Q: What is the target, and where does the binder sit?

A: It is an LpdD-like chaperone-like domain-containing protein from Candidatus Verstraetearchaeota, possibly just one domain of it. The site spans helices, a strand and a loop, mixing nonpolar and charged side chains. All structures and binding effects here, however plausible, are computed, not measured.

Q: The target sequence is: MANLIESGEGRHRVYLEAVSAGNDIVIYIGGGEKPHVGAISICTGRGRPFTISLPNHKDYLVSHRASQTIFNETGRSTVVIAGIHVDDASEDDIRKLLKNSEECVRSFLSSLKNPP

The starting design, a 74-residue minibinder, is: MDLSGMSVAELAQELAKAVKAGDEDEAQKIIRAIRKKQGENKMEIELEVQDVLSDNGFSVEEAYSVLYKIFNEQ

Here is the predicted structure of the unmutated complex.
Amino acid sequence: MANLIESGEGRHRVYLEAVSAGNDIVIYIGGGEKPHVGAISICTGRGRPFTISLPNHKDYLVSHRASQTIFNETGRSTVVIAGIHVDDASEDDIRKLLKNSEECVRSFLSSLKNPP
Amino acid sequence: MDLSGMSVAELAQELAKAVKAGDEDEAQKIIRAIRKKQGENKMEIELEVQDVLSDNGFSVEEAYSVLYKIFNEQ
């Protein structure tokens, strides 16, 4: 059974799904009212991740940061796909979504360090 | 001056210092200098600023508040 990792509620809910690709990590971070795919980031070293964005530029803030965090904590090459969407998002909506996405990433990392 | 000759990364380092010091006037000067990096990709500027602020201990919420000022305020 896959463990569902999530943070926040309602329109601010964010969730994280992970797949192992051999020794590499593949992550999808979705949420808000209309989850989608808005950005992809790839981190394979300590340098800056390679990030591609579709028109919704907020998703790249999530994918870029998450790929760095996971790589820095695990040493494993990481791909993060992000797709969080809230219609007419305010500054506060986006801050909550970013906080909730980081909480999901931290929960994922905790699950790796403390497997059941 | 001579903020116009600084890279986005250098400007973000100075911005982190100004925000921590509570120096609103200096922070605003630096924000305006970042805005003047026209011709550079907005995503790349945002990511560079986010990376530097994170390295300087800013939470994701604090960093986004700074990004918001750069790109959503006149």
């Amino acid at each position: 059974m896959a463990n569902l990792i999530e943070s926040g509620e309602g329109r601010h809910r964010v969730y994280l799904e992970a797949v192992s690709a051999g020794n590499d990590i593949v992550i999808y971070i979705g949420g808000g009212e209309k989850p989608h795919v808005g950005a992809i980031s790839i981190c394979t070293g300590r340098g800056r991740p390679f990030t591609i964005s579709l028109p919704n530029h907020k998703d790249y803030l999530v994918s870029h940061r998450a790929s760095q965090t996971i790589f820095n904590e695990t040493g494993r090459s990481t791909v993060v796909i992000a797709g969080i969407h809230v219609d007419d998002a305010s500054e506060d909506d986006i801050r909550k979504l970013l906080k909730n996405s980081e909480e999901c990433v931290r929960s994922f990392l905790s699950s790796l360090k403390n497997p059941p | 001056m001579d903020l116009s000759g600084m890279s986005v990364a250098e400007l973000a380092q100075e911005l982190a210092k100004a925000v921590k010091a509570g120096d609103e006037d200096e922070a605003q000067k630096i924000i305006r200098a970042i805005r003047k990096k026209q011709g550079e990709n907005k995503m790349e500027i945002e990511l560079e600023v986010q990376d530097v602020l994170s390295d300087n201990g800013f939470s994701v919420e604090e960093a986004y508040s700074v990004l918001y000022k750069i790109f959503n305020e006149q």

How are mutations judged?

A: The binder docks through its third and fourth helices. Each step mutates the template, the best design so far, and only a predicted improvement is carried forward.

Q: Is valine in place of the binder's Tyr68 likely to harm binding?

A: Yes, likely harmful. Both pack against the target's Glu91 from the fourth helix, but valine probably covers it less well.

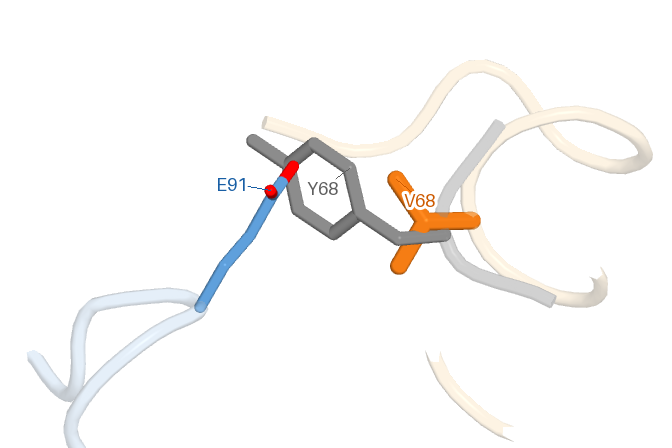
Valine in place of Tyr68 near the target's Glu91, with the old side chain gray, the new orange and the target blue. The close-ups each come from a single predicted structure, whose polar contacts are dashed; the discussion ignores those that don't recur across predictions.

Q: Is binding preserved, improved or reduced with isoleucine in place of Met43 and aspartate in place of Glu61?

A: Reduced, as predicted for the pair. On the third helix, Ile43 keeps the target's Tyr60 but loses Thr51. On the fourth, the shorter Asp61 leaves the target's Arg95 and nears the like-charged Glu102. Either could be responsible.

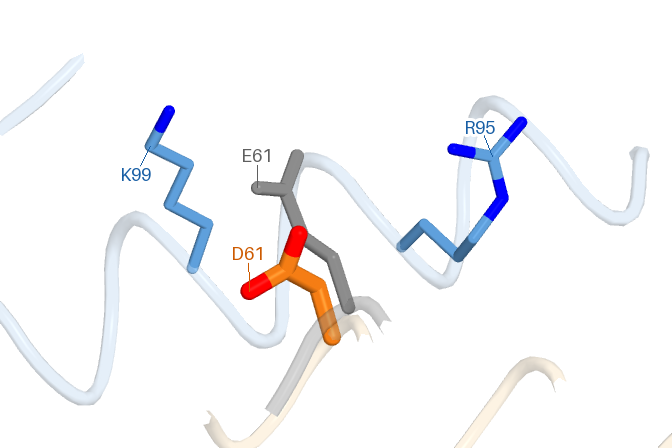
Aspartate in place of Glu61, with the target's Arg95 and Lys99.

Q: Any binding penalty from glutamate in place of Ser65?

A: Yes, a large predicted penalty. Serine only grazes the target's Glu91 and Arg95, and the variant has no reliable docking. Repulsion from Glu91 is one possibility.

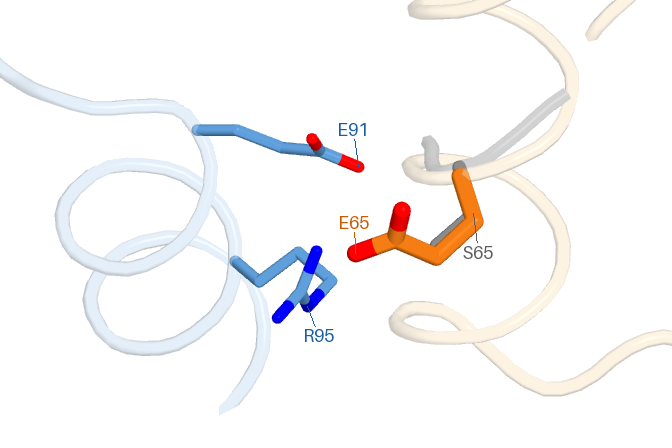
Glutamate in place of Ser65, overlaid on the template's pose, with the target's Glu91 and Arg95.

Q: Is methionine in place of Gln50 likely to be harmful?

A: No, likely neutral. Glutamine packs on the target's Leu61 and hydrogen-bonds to its backbone. Methionine rests on the target's Arg65 instead, perhaps offsetting that loss.

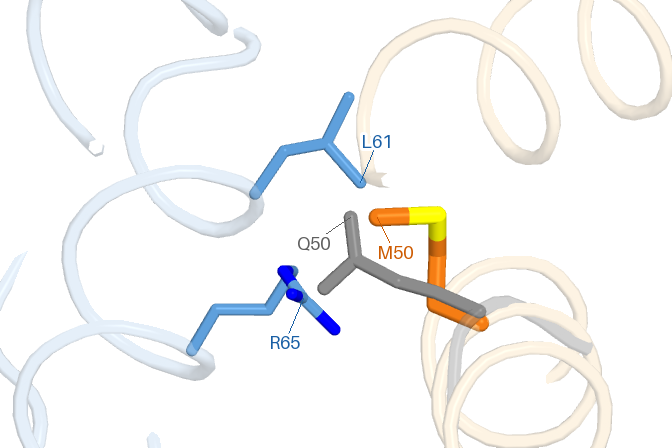
Methionine in place of Gln50, with the target's Leu61 and Arg65.

Q: How does binding fare with isoleucine in place of Leu67?

A: It is predicted to improve, so Ile67 enters the template. Leucine packs against the target's Leu61 while isoleucine hardly reaches it, so the contacts leave the gain unexplained.

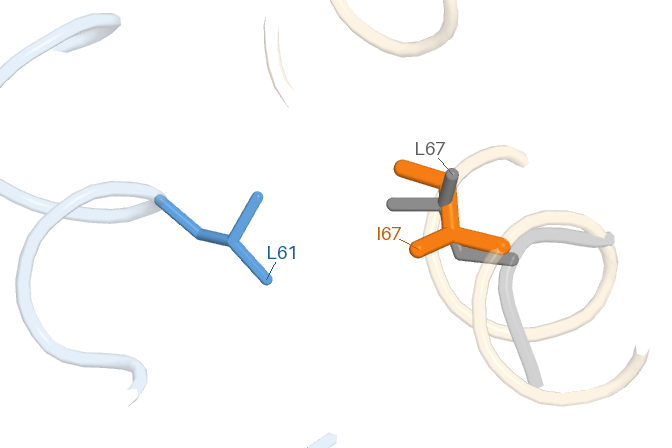
Isoleucine in place of Leu67, with the target's Leu61.

Q: Any penalty from methionine in place of Val60?

A: None; it's a predicted bonus, and Met60 is kept. Like valine, it lies against the target's Arg65, Leu98 and Glu102, but a backbone hydrogen bond to Glu102 appears. The binder's Asp51 also gains a salt bridge to the target's Arg48, suggesting a shift in seating.

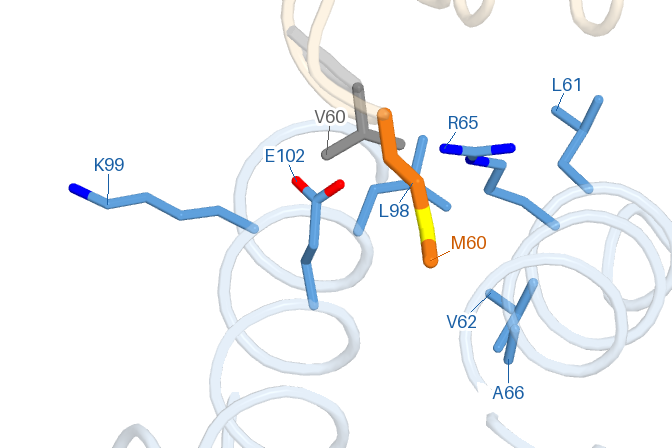
Methionine in place of Val60, with target residues including Arg65, Leu98 and Glu102.

Q: Is threonine in place of Glu44 likely to hurt?

A: No, likely neutral. The salt bridge to the target's Arg48 disappears with nothing replacing it. It may be redundant, since the binder's Glu48 and Asp51 also pair with that arginine.

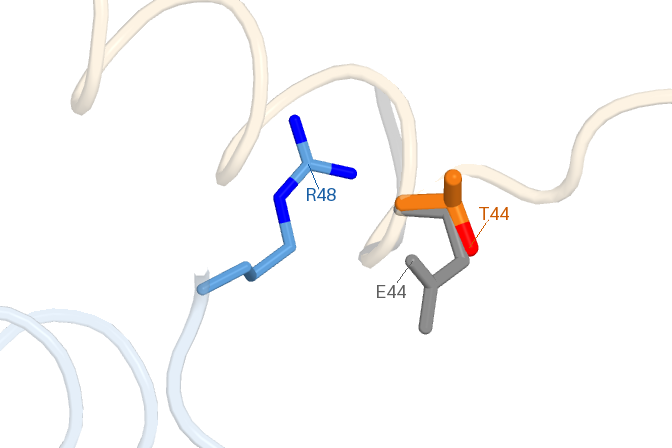
Threonine in place of Glu44, with the target's Arg48.

Q: Is binding preserved, improved or reduced with methionine in place of Leu47 and aspartate in place of Ile67?

A: Greatly reduced in the prediction, with no dependable pose. Leu47 ordinarily nestles against the target's Thr51, Tyr60 and His64, and Ile67 brushes its Leu61. A charge in that nonpolar setting could be costly, but neither mutation is tested alone.

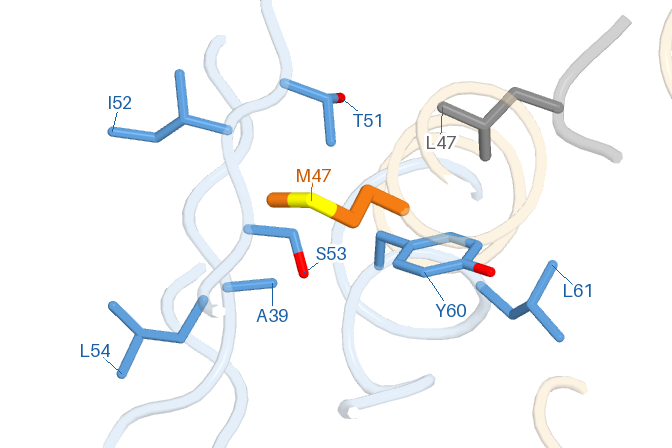
Methionine in place of Leu47, overlaid on the template's pose, with target residues including Thr51, Tyr60 and Leu61.

Q: Any penalty from methionine in place of Ser65?

A: None predicted, and no bonus either. Methionine packs on the target's Glu91 and Arg95, which serine only skims, but the binder's Tyr68 and Tyr64 lose those respective contacts. Since a long side chain fits, glutamate's trouble was probably charge.

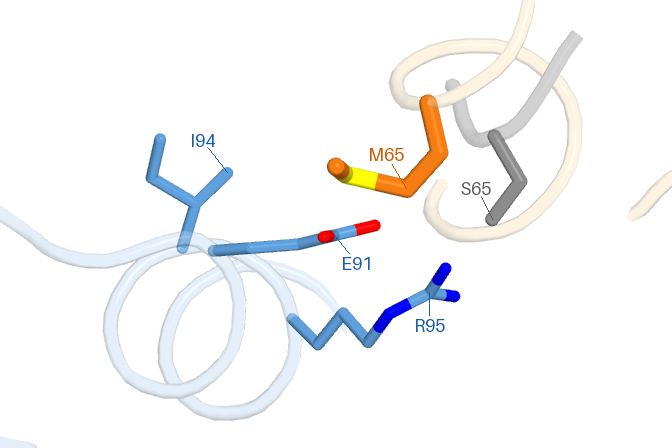
Methionine in place of Ser65, with the target's Glu91, Ile94 and Arg95.

Q: Is proline in place of Lys42 likely to be harmful?

A: Yes, likely harmful. It removes a positive charge near the target's Lys58 and makes no lasting contact itself. Proline lacks a backbone NH, so it may disturb the third helix.

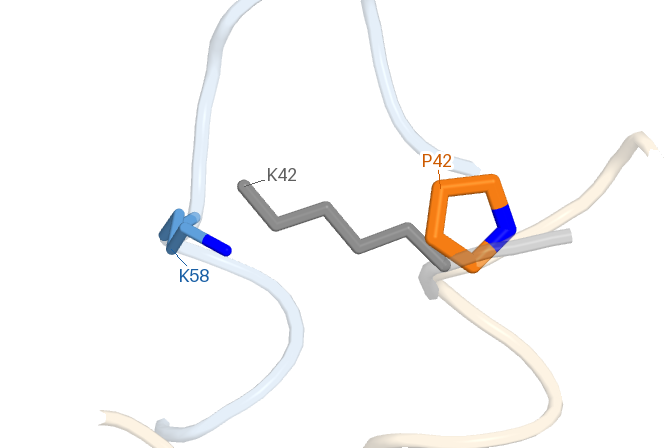
Proline in place of Lys42, with the target's Lys58.

Q: What happens to binding with methionine in place of Glu46?

A: It is predicted to fall. Glutamate forms a salt bridge with the target's Lys58 and a hydrogen bond with its Tyr60. Methionine packs on both and on Leu61, apparently a poor substitute for those polar bonds.

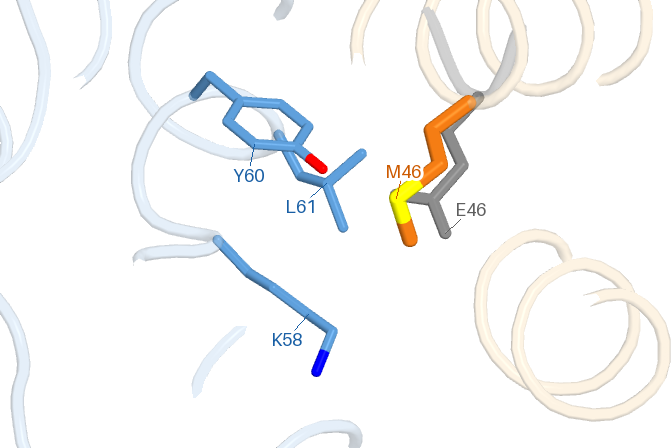
Methionine in place of Glu46, with the target's Lys58, Tyr60 and Leu61.

Q: Any penalty from phenylalanine in place of Glu44 and aspartate in place of Asn72?

A: None; the pair is a predicted bonus, and both join the template. Phe44 gives up the bridge to the target's Arg48 and finds no stable partner. Asp72 bridges to the target's Lys58, where asparagine had no steady contact. That is a plausible source of the gain, though it is not isolated.

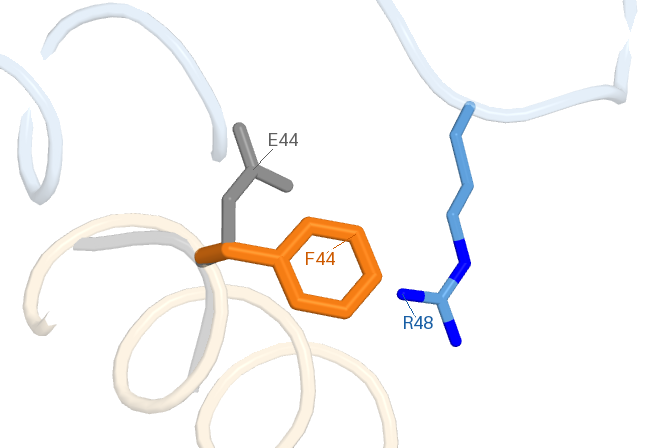
Phenylalanine in place of Glu44, with the target's Arg48.

Q: Is phenylalanine in place of Met43 likely to harm binding?

A: Yes, likely harmful, even though it adds the target's Thr51 and Ser53 to methionine's contact with Tyr60. A rigid ring may fit this spot less comfortably than a flexible chain.

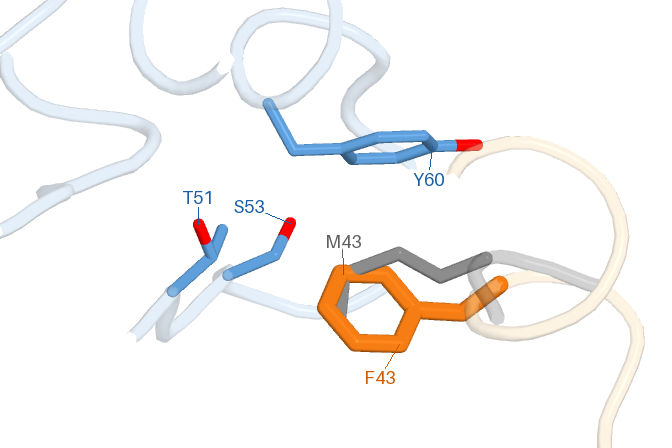
Phenylalanine in place of Met43, with the target's Thr51, Ser53 and Tyr60.

Q: Is binding preserved, improved or reduced with alanine in place of Met60?

A: Preserved, by prediction. Alanine loses the target's Ala66 but keeps Arg65, Leu98 and the backbone hydrogen bond to Glu102. Methionine's advantage over valine may therefore lie in seating more than size.

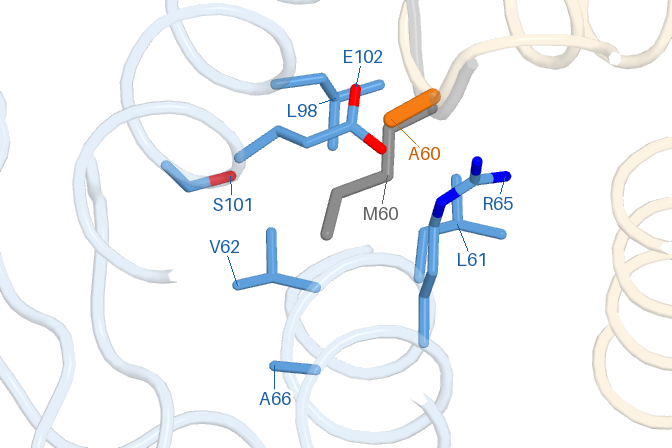
Alanine in place of Met60, with target residues including Arg65, Ala66, Leu98 and Glu102.

Q: Any penalty from isoleucine in place of Met43 and lysine in place of Glu48?

A: Yes, a predicted penalty. Ile43 still touches the target's Tyr60, while Lys48 cannot keep glutamate's salt bridge to the target's Arg48. The charge reversal is suspect, but Ile43 appeared in an earlier losing pair too.

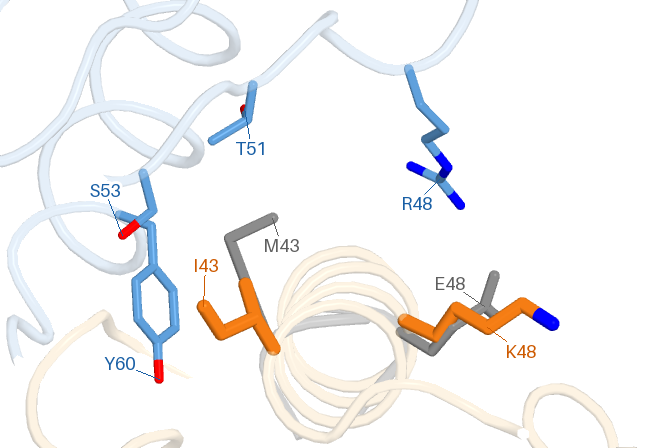
Isoleucine in place of Met43 and lysine in place of Glu48, with the target's Arg48, Thr51, Ser53 and Tyr60.

Q: Are aspartate in place of Glu61 and histidine in place of Tyr64 likely to be harmful?

A: Yes, likely very harmful together. Asp61 loses the bridge to the target's Arg95 and the packing on Lys99, and approaches Glu102. Tyrosine spans the target's Leu61, Glu91, Ile94, Arg95 and Leu98, whereas the smaller histidine retains only Ile94 and Leu98.

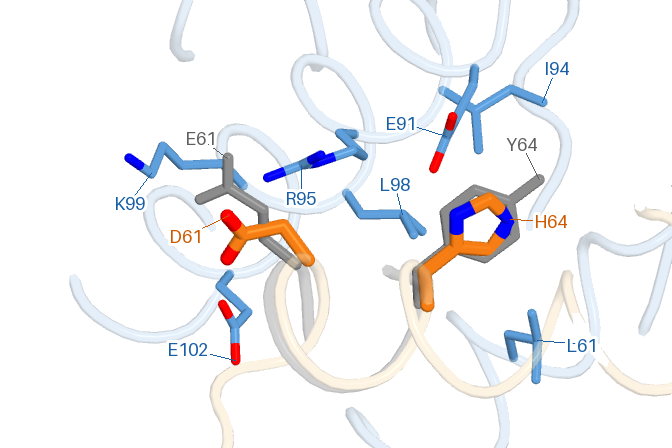
Histidine in place of Tyr64 and aspartate in place of Glu61, with target residues including Ile94, Arg95, Leu98 and Glu102.

Q: How does binding fare with arginine in place of Met60?

A: It is predicted to drop sharply. Arginine hydrogen-bonds to the backbone of the target's Leu61, but the backbone bond to Glu102 goes, as does the bridge from the binder's Glu61 to the target's Arg95. A bulky positive group beside the target's Arg65 may unseat the helix.

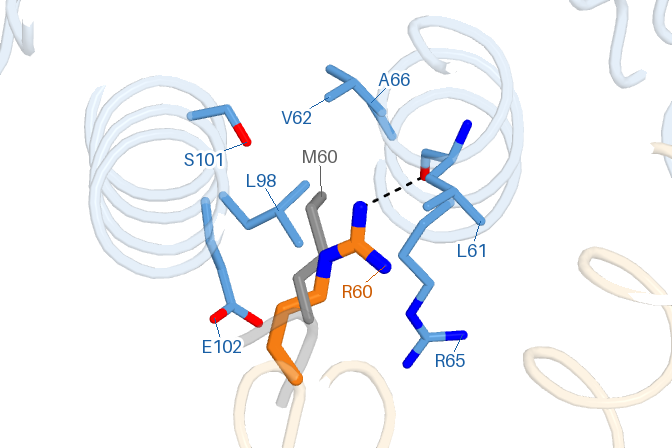
Arginine in place of Met60, with target residues including Leu61, Arg65 and Glu102.

Q: Any penalty from arginine in place of Tyr64?

A: Yes, a large predicted one. Arginine gains a salt bridge to the target's Glu91 and keeps Ile94 and Leu98, but loses Leu61 and Arg95. This largely nonpolar patch seems to prefer a broad ring.

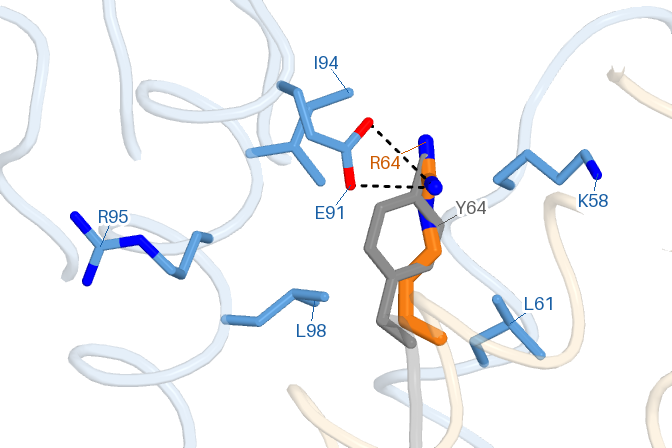
Arginine in place of Tyr64, with target residues including Leu61, Glu91, Arg95 and Leu98.

Q: Which design is best overall?

A: The one carrying Phe44, Met60, Ile67 and Asp72. It is predicted to bind far better than the start, with a confidently modelled interface.

Its sequence is: MDLSGMSVAELAQELAKAVKAGDEDEAQKIIRAIRKKQGENKMFIELEVQDVLSDNGFSMEEAYSVIYKIFDEQ

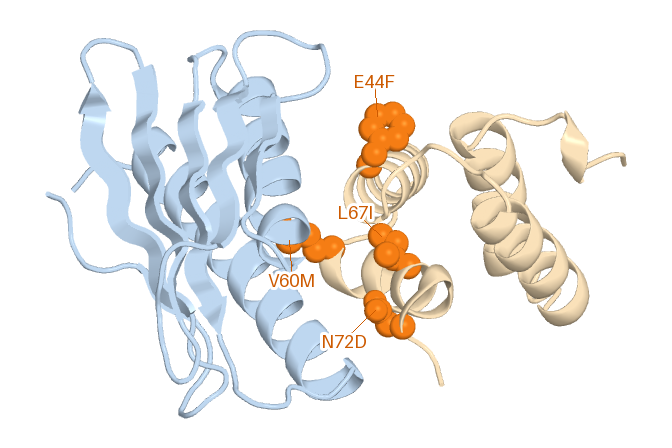
The final complex, with the target pale blue, the binder pale orange and the changed side chains as orange spheres.

Q: So what does this target want from a binder?

A: The predictions favor a nonpolar center ringed by acids. Binder Tyr64 covers the target's Leu61, Ile94 and Leu98, with Tyr68 alongside, while binder Leu47 and Met43 meet the target's Tyr60. On the binder, position 60 suits methionine or alanine, and 67 prefers isoleucine to leucine. Binder Glu46 and Asp72 pair with the target's Lys58, Glu48 and Asp51 with its Arg48, and Glu61 with its Arg95. Binder positions 44 and 50 tolerate some change.

The predictions disfavor binder arginine at 60 or 64, glutamate at 65, proline at 42, phenylalanine at 43, methionine at 46 and valine at 68. Ile43, Met47, Lys48, Asp61, His64 and Asp67 lose only in pairs, so their individual costs remain uncertain.